# Mutations at the interface between a nanobody and cyanobacterial serine/threonine-protein kinase B

An exposed tyrosine, lying beside the C-terminal phenylalanine of the target sequence, marked the site occupied by a nanobody (VHH) on serine/threonine-protein kinase B from Cyanobacteriota. All structures and changes in binding described here came from computation rather than experiment.

Target sequence: MDAKELIRLYNSGQRYFPAANLVRVKLIAAYLPGINLWGADLRRANLAKAKLWGADLSHANLANANLTRANLSGVKLNQANLRGAKLNLAKFYGADFTGAYYDDSTRFSRGFDPESRNMQKF

Starting nanobody: QVQLQESGGGLEQPGGSLRLSCATSGVFSNIWNIGWYRQAPGKQRELVATFTRSGKPLYADFVEGRFTISRDNAKNTVYLQMNGLRPEDTAVYYCHANVLNRATQDLEHYWGQGTQVTVSS

The predicted pose of the binder on its target:
């Protein structure tokens, strides 16, 4: 599934895209609040500045994804794979990172503490 | 491969207690997480509690204080003690494991068949 197809379906009212294949998808600044991407493959996706508040990204594979400046407020990221992901300047007020994976390549904003968010280092 | 079988579900009154069991079988050397998810009618499957690779228990925010995850390594069993049950805890409860595939470095998901918990309103 590519970005144009995803946005078209979302704009038509579809919210559930479980296990969607979105590898390397370009969704820069996309407006997708509340989207359900549970278990989706988002490896190397570009989600910079994406509006994702209230989305469900639990079990999603976000390895090496660009989430720079994304709005992740209220997002569920339970056991998501964030290895190598870029979360610089992302908004994550109320986001649930419980059980999400990160590694030394994962980029967070200054002052972000993954252990206080119950994340797991890979 | 890991096989998971839940038991201990049933009907309970508000404020009551249940203990769920998850019997595990197969190779345990690569388990990264083992724990519990639930799926209420009309909702997505959500994390309840899990043990990390280091053995640290993690709980979803809605659970803290009421449920306790534990394990008995001699019996290869993981438990969920559920106290202070409420009608909103009504769901199918699934045992879940993440197992590392060392060849691919991927974590593979294993699910039990689920056990129904019903809390009367």
């Amino acid at each position: 599934m590519d970005a144009k197809e995803l946005i078209r379906l979302y704009n038509s009212g579809q919210r559930y895209f479980p296990a969607a294949n979105l590898v390397r998808v370009k969704l820069i600044a996309a407006y997708l609040p509340g989207i359900n991407l549970w278990g989706a493959d988002l490896r190397r996706a570009n989600l910079a500045k994406a509006k994702l508040w209230g989305a469900d990204l639990s079990h999603a594979n976000l390895a090496n994804a660009n989430l720079t400046r994304a709005n992740l407020s209220g997002v569920k990221l339970n056991q998501a794979n964030l290895r190598g992901a870029k979360l610089n300047l992302a908004k994550f007020y109320g986001a649930d990172f419980t059980g999400a994976y990160y590694d030394d390549s994962t980029r967070f904003s200054r002052g972000f503490d993954p252990e206080s968010r119950n994340m797991q280092k890979f | 491969q890991v096989q998971l079988q839940e038991s201990g579900g049933g009907l309970e009154q508000p404020g009551g207690s249940l203990r769920l069991s998850c019997a595990t079988s197969g190779v345990f050397s690569n388990i990264w997480n083992i724990g519990w998810y639930r799926q209420a009618p009309g909702k997505q499957r959500e994390l309840v509690a899990t043990f990390t690779r280091s053995g640290k228990p993690l709980y979803a925010d809605f659970v803290e204080g009421r449920f306790t995850i534990s394990r008995d390594n001699a019996k290869n069993t993981v438990y969920l003690q559920m106290n202070g049950l409420r009608p909103e805890d009504t769901a199918v409860y699934y045992c879940h494991a993440n197992v590392l595939n060392r060849a691919t470095q991927d974590l593979e998901h294993y699910w039990g068949q689920g056990t129904q918990v019903t809390v009367s309103s």

Residues were numbered sequentially along each chain, without an antibody numbering scheme. In the starting model, binder W32 (CDR1) and L107 (CDR3) rested against that aromatic pair, target Y101 and F122. CDR2 lay along target T98, N118 and Q120, while the framework reached target Y16, H59, K76, N78 and Q79. Each mutant was made from the best design so far and compared with it, and its mutations were carried forward only if predicted binding improved.

## CDR2 and CDR3 at the C-terminal loops of the target

Bearing Y to M at position 59 and L to T at position 107, the binder was predicted to bind much less strongly. Binder Y59 in CDR2 had only grazed target T98, whereas L107 had covered target Y101 and F122. The mutant could not be placed reliably, but the shorter, more polar threonine plausibly gave those rings too little nonpolar surface.

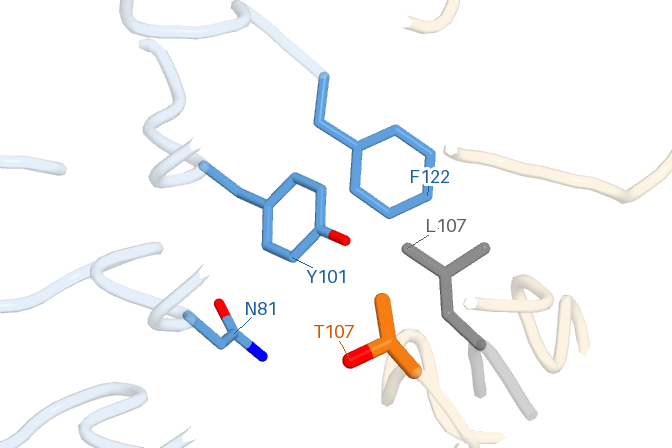
L to T at binder position 107, with the old side chain in gray, the new one in orange and target N81, Y101 and F122 in blue. The close-ups each come from a single predicted structure, whose polar contacts are dashed; the text counts only contacts that most of the models share.

Modelling L to F at position 58 with L to M at position 107 suggested far poorer binding. Binder L58 in CDR2 had rested against target T98 and N118, where a rigid ring may have been hard to accommodate. Methionine kept position 107 hydrophobic but made it more flexible. No dependable pose emerged, and the two effects could not be separated.

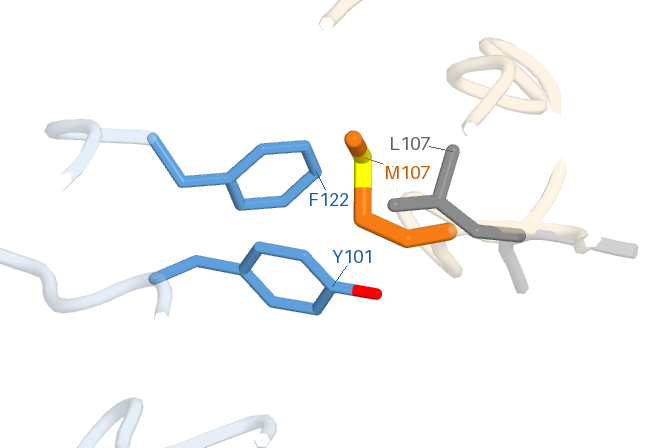
L to M at binder position 107, beside target Y101 and F122.

The mutant with L to P at position 58 and H to R at position 109 was expected to bind far more weakly than the best design so far. Its contacts were unresolved. Proline may have distorted the CDR2 backbone, while arginine replaced a compact CDR3 ring, previously set against target H59, with a long charged chain.

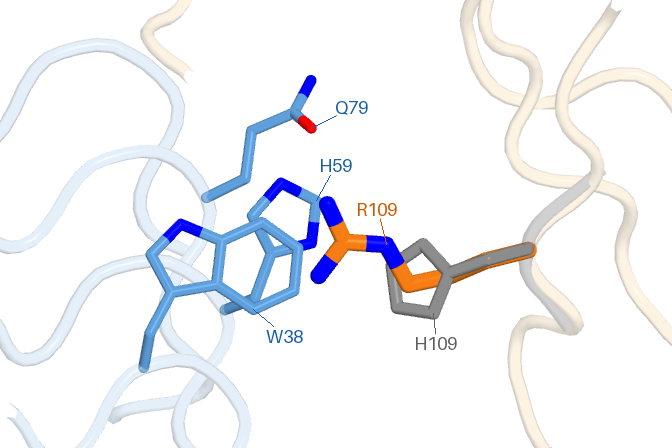
H to R at binder position 109, overlaid on the earlier design's pose, with target W38, H59 and Q79.

Under T to N at position 52 and L to G at position 100, predicted affinity fell sharply. Binder T52 in CDR2 had leaned on target Q120, and L100 in CDR3 on target F122. The mutant's orientation was uncertain, but glycine left no side chain to cover the phenylalanine and may also have loosened the loop.

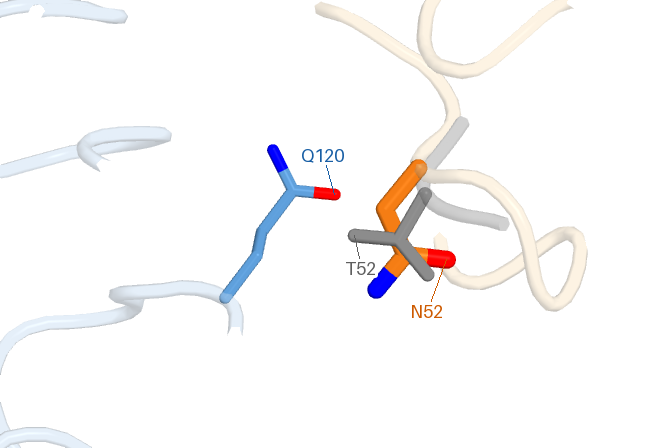
T to N at binder position 52, next to target Q120.

## CDR1 and CDR3 around target Y101

With N to H at position 33 and L to M at position 107, the binder was computed to bind much less tightly. Binder N33 in CDR1 had formed hydrogen bonds to target Y101 and Q120. Histidine can also donate and accept such bonds, but its larger ring may not have matched their geometry. No reliable structure was available to test this, and the methionine could have contributed.

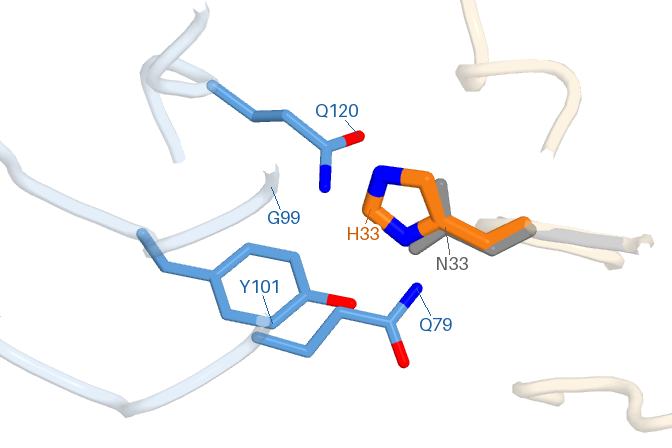
N to H at binder position 33, overlaid on the earlier design's pose, with target Q79, G99, Y101 and Q120.

Calculations on W to V at position 32 with Q to R at position 105 pointed to much poorer binding. Binder W32 had spanned target Y101 and F122, which valine was probably too small to do. Binder Q105 in CDR3 had brushed target R83 and F122, so an arginine there risked charge repulsion. Both explanations remained tentative without a credible pose.

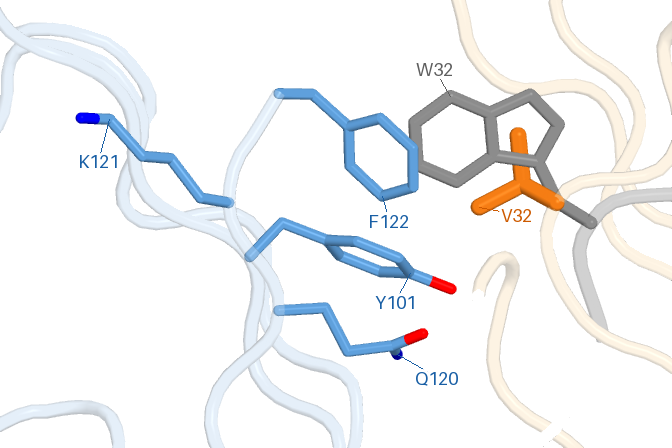
W to V at binder position 32, near target Y101, Q120, K121 and F122.

The mutant combining N to T at position 98 and Q to N at position 105 was predicted to bind more strongly than the best design so far. In CDR3, binder N98 had hydrogen-bonded to target Y101, whereas the threonine only skimmed target Q79 and Y101. Binder N105, however, replaced the glutamine's marginal contacts with a backbone hydrogen bond to target R83. The shorter amide may have let the loop settle closer, although neither mutation was tested alone. Both were carried forward.

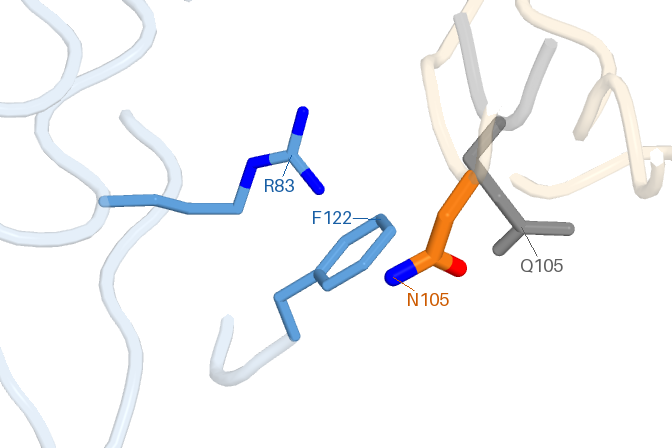
Q to N at binder position 105, with target R83 and F122.

## The surface around target Q120 and F122

Under T to F at position 52 and L to Q at position 107, computed affinity dropped steeply. A bulky ring replaced the small threonine that had met target Q120, and a polar amide replaced the leucine over target Y101 and F122. Crowding and lost hydrophobic contact were both plausible, but the new arrangement could not be established.

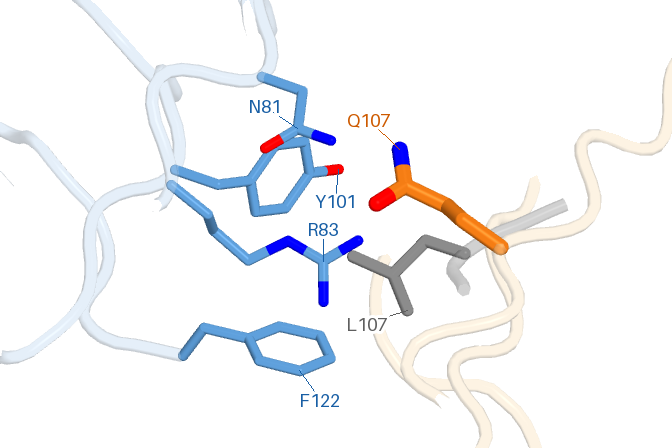
L to Q at binder position 107, overlaid on the earlier design's pose, with target N81, R83, Y101 and F122.

Carrying L to F at position 100 and L to Y at position 107, the binder was expected to bind far less strongly. Both leucines had touched target F122, and the mutant had no well-defined pose. Aromatic side chains often pair well with other rings, but enlarging both residues may have crowded this patch, or the tyrosine hydroxyl may have lacked a partner.

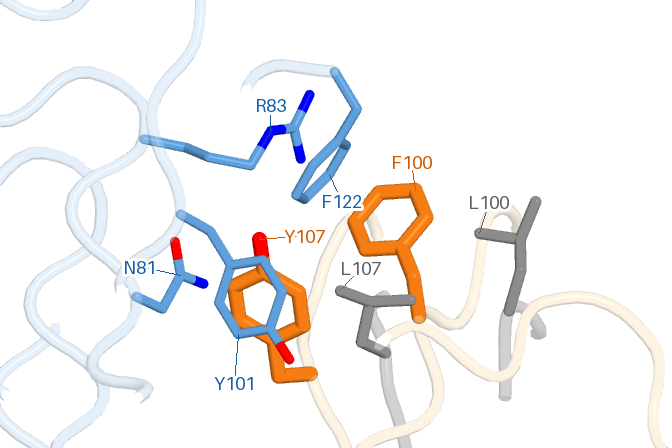
L to Y at binder position 107 and L to F at position 100, with target N81, R83, Y101 and F122.

Modelling R to Y at position 53 with L to R at position 100 indicated much weaker binding. Binder R53 in CDR2 had made only glancing contact with target Q120, while L100 had lain against target F122. Putting a charge at that nonpolar contact seemed the likelier cause, although the mutant could not be positioned with confidence.

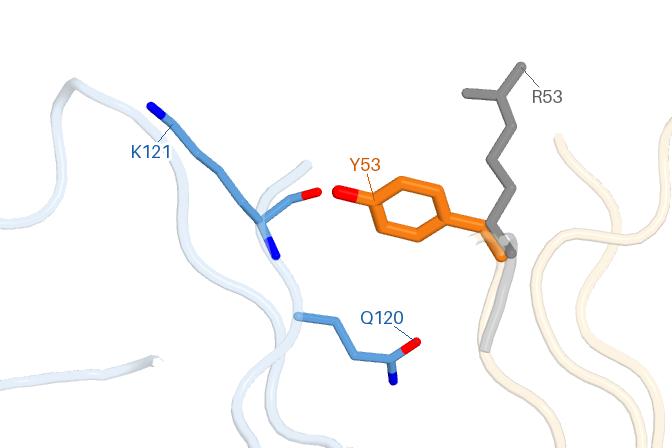
R to Y at binder position 53, overlaid on the earlier design's pose, near target Q120 and K121.

## Polar target residues facing CDR1 and CDR2

The mutant with L to K at position 58 and T to I at position 98 was predicted to fall far below the best design so far in affinity. Its contacts could not be assigned. Lysine introduced a charge where binder L58 had rested on target N118, and isoleucine removed the binder's hydroxyl near target Q79 and Y101. Either could have mismatched its surroundings.

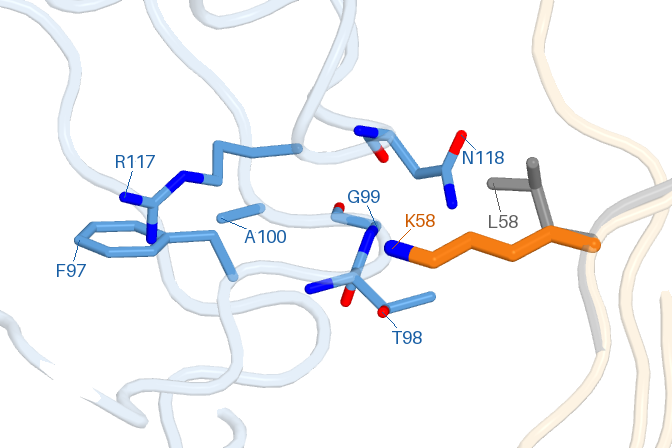
L to K at binder position 58, overlaid on the earlier design's pose, with target residues including T98, G99, R117 and N118.

With N to S at both positions 33 and 105, modelled affinity moved sharply downward. Binder N33 had bridged target Y101 and Q120, and N105 had shared a backbone hydrogen bond with target R83. No trustworthy pose was obtained, but serine was perhaps too short to maintain the bridge from position 33.

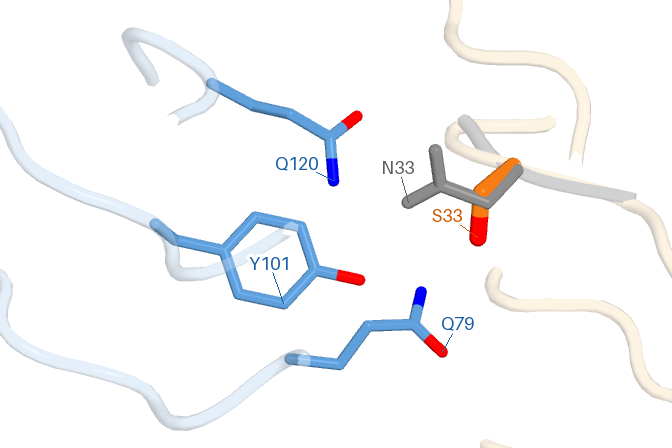
N to S at binder position 33, overlaid on the earlier design's pose, with target Q79, Y101 and Q120.

Bearing N to S at position 33 and L to I at position 58, the binder was predicted to bind much more weakly. Its placement was again uncertain. A second loss involving S33 supported a role for the asparagine's hydrogen bonds, although the β-branched isoleucine might also have fitted target N118 less well than leucine.

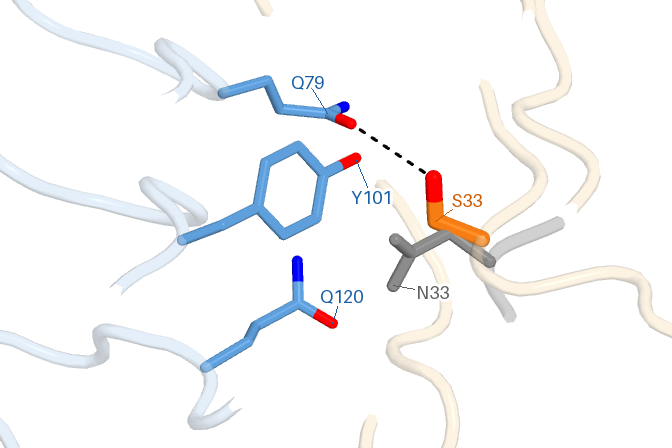
N to S at binder position 33, beside target Q79, Y101 and Q120.

## CDR3 along the aromatic pair and neighbouring arginines

Calculations on S to K at position 54 with L to F at position 107 suggested better binding. Neither serine nor lysine at this CDR2 position made a persistent target contact. Binder F107 lay against target Y101 and F122, as leucine had, and binder T98 gained a hydrogen bond to target Q79. The phenyl ring probably complemented the aromatic pair more fully, although a contribution from K54 could not be excluded. Both mutations were carried forward.

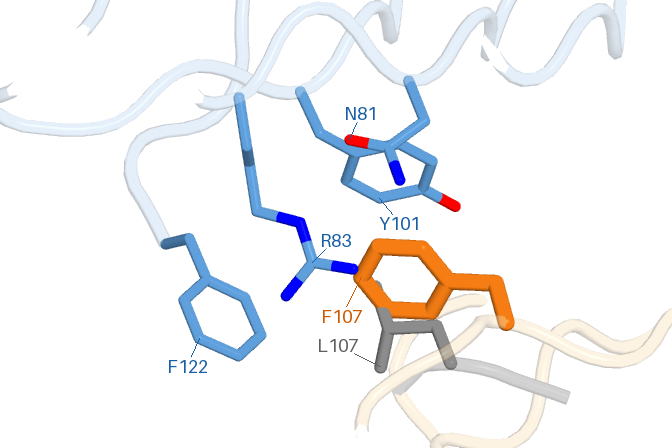
L to F at binder position 107, with target N81, R83, Y101 and F122.

The mutant with L to G at position 100 and F to L at position 107 was expected to show weaker binding than the best design so far. Binder G100 lost the contact with target F122, and L107 left the aromatic pair for target N61. Binder R53 now met target F122 and formed a backbone hydrogen bond with Q120, while binder N33 pressed against target Q79. In the framework, R45 lost its backbone hydrogen bond to target W38, E46 its salt bridge to target K76, and L47 its contact with target N78. These changes implied that trimming CDR3 had shifted the whole nanobody.

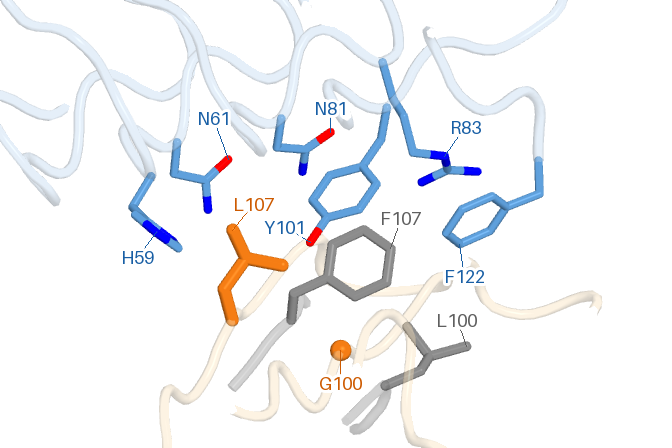
F to L at binder position 107 and L to G at position 100, with target H59, N61, N81, R83, Y101 and F122.

Under Y to R at position 59 and D to M at position 106, predicted affinity decreased greatly. Binder R59, like the tyrosine, scarcely reached target T98. Binder D106 in CDR3 had formed a salt bridge with target R43, whereas methionine lay against that arginine without balancing its charge. Binder T98 also lost its hydrogen bond to target Q79. These polar losses apparently outweighed new packing of binder N33 against target Y101 and binder L58 against target Q120.

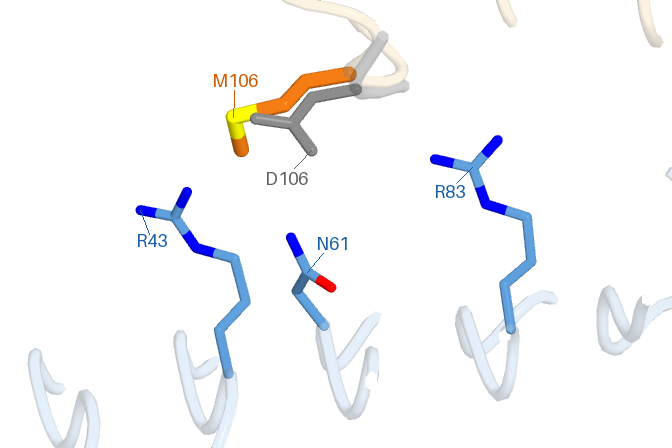
D to M at binder position 106, near target R43, N61 and R83.

With N to S at position 33 and F to L at position 107, the binder was computed to bind far less strongly. Binder N33 had hydrogen-bonded to target Q79, Y101 and Q120, of which serine retained only Q79. Binder L107 still covered target Y101 and F122, but binder T98 lost its bond to target Q79. The thinner hydrogen-bond network, perhaps together with the smaller side chain at position 107, was the likely cause.

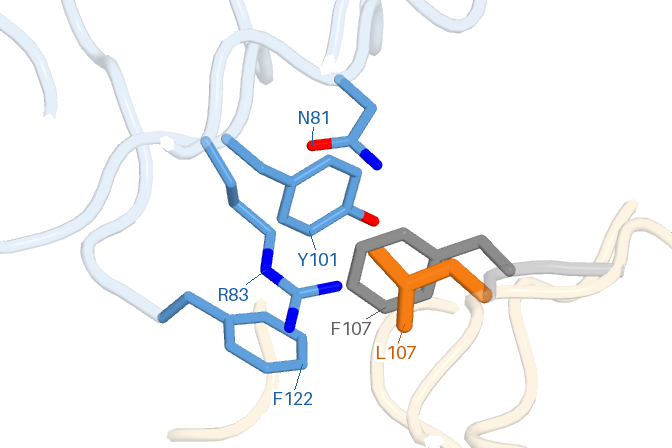
F to L at binder position 107, beside target N81, R83, Y101 and F122.

## The interface as a whole

The best design overall carried S to K at position 54, N to T at position 98, Q to N at position 105 and L to F at position 107. It was predicted to bind far more strongly than the starting nanobody, and its interface was modelled with moderate confidence.

Final nanobody: QVQLQESGGGLEQPGGSLRLSCATSGVFSNIWNIGWYRQAPGKQRELVATFTRKGKPLYADFVEGRFTISRDNAKNTVYLQMNGLRPEDTAVYYCHATVLNRATNDFEHYWGQGTQVTVSS

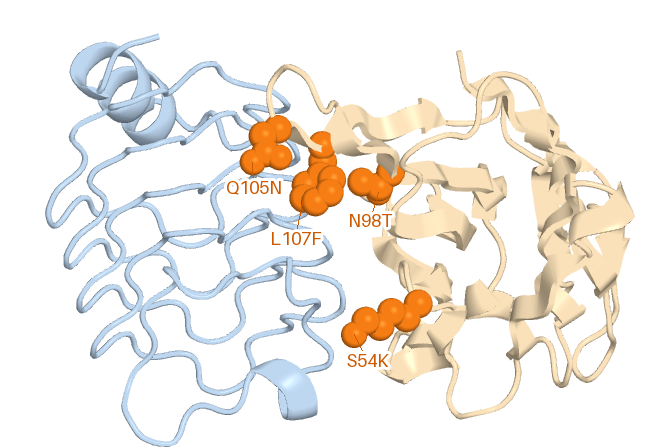
The final complex, with the target in pale blue, the binder in pale orange and the side chains that differ from the start as orange spheres.

Because mutations came in pairs, preferences at single positions remained inferences. The predictions favored hydrophobic cover for target Y101 and F122, supplied by aromatic residues at binder positions 32 and 107 and a leucine at 100. Around this patch they favored well-matched polar groups: binder N33 bonded to target Q79, Y101 and Q120, binder T98 to target Q79 and Y101, and binder N105 to target R83 through a backbone hydrogen bond, while acidic binder D106 paired with target R43.

Compact T52 and aliphatic L58 in CDR2 supported the interface at target Q120 and N118. Binder Y37, H96, H109 and W111 surrounded target H59 with rings, and binder E46 paired with target K76, although of these binder residues only H109 was varied.

The predictions disfavored mutants that shrank binder position 32, replaced the amide at 33 with serine or histidine, removed the charge at 106, or altered T52, L58, L100 or H109. At position 107 they favored phenylalanine over leucine, and every mutant with a polar side chain, methionine or tyrosine there was predicted to bind far more weakly.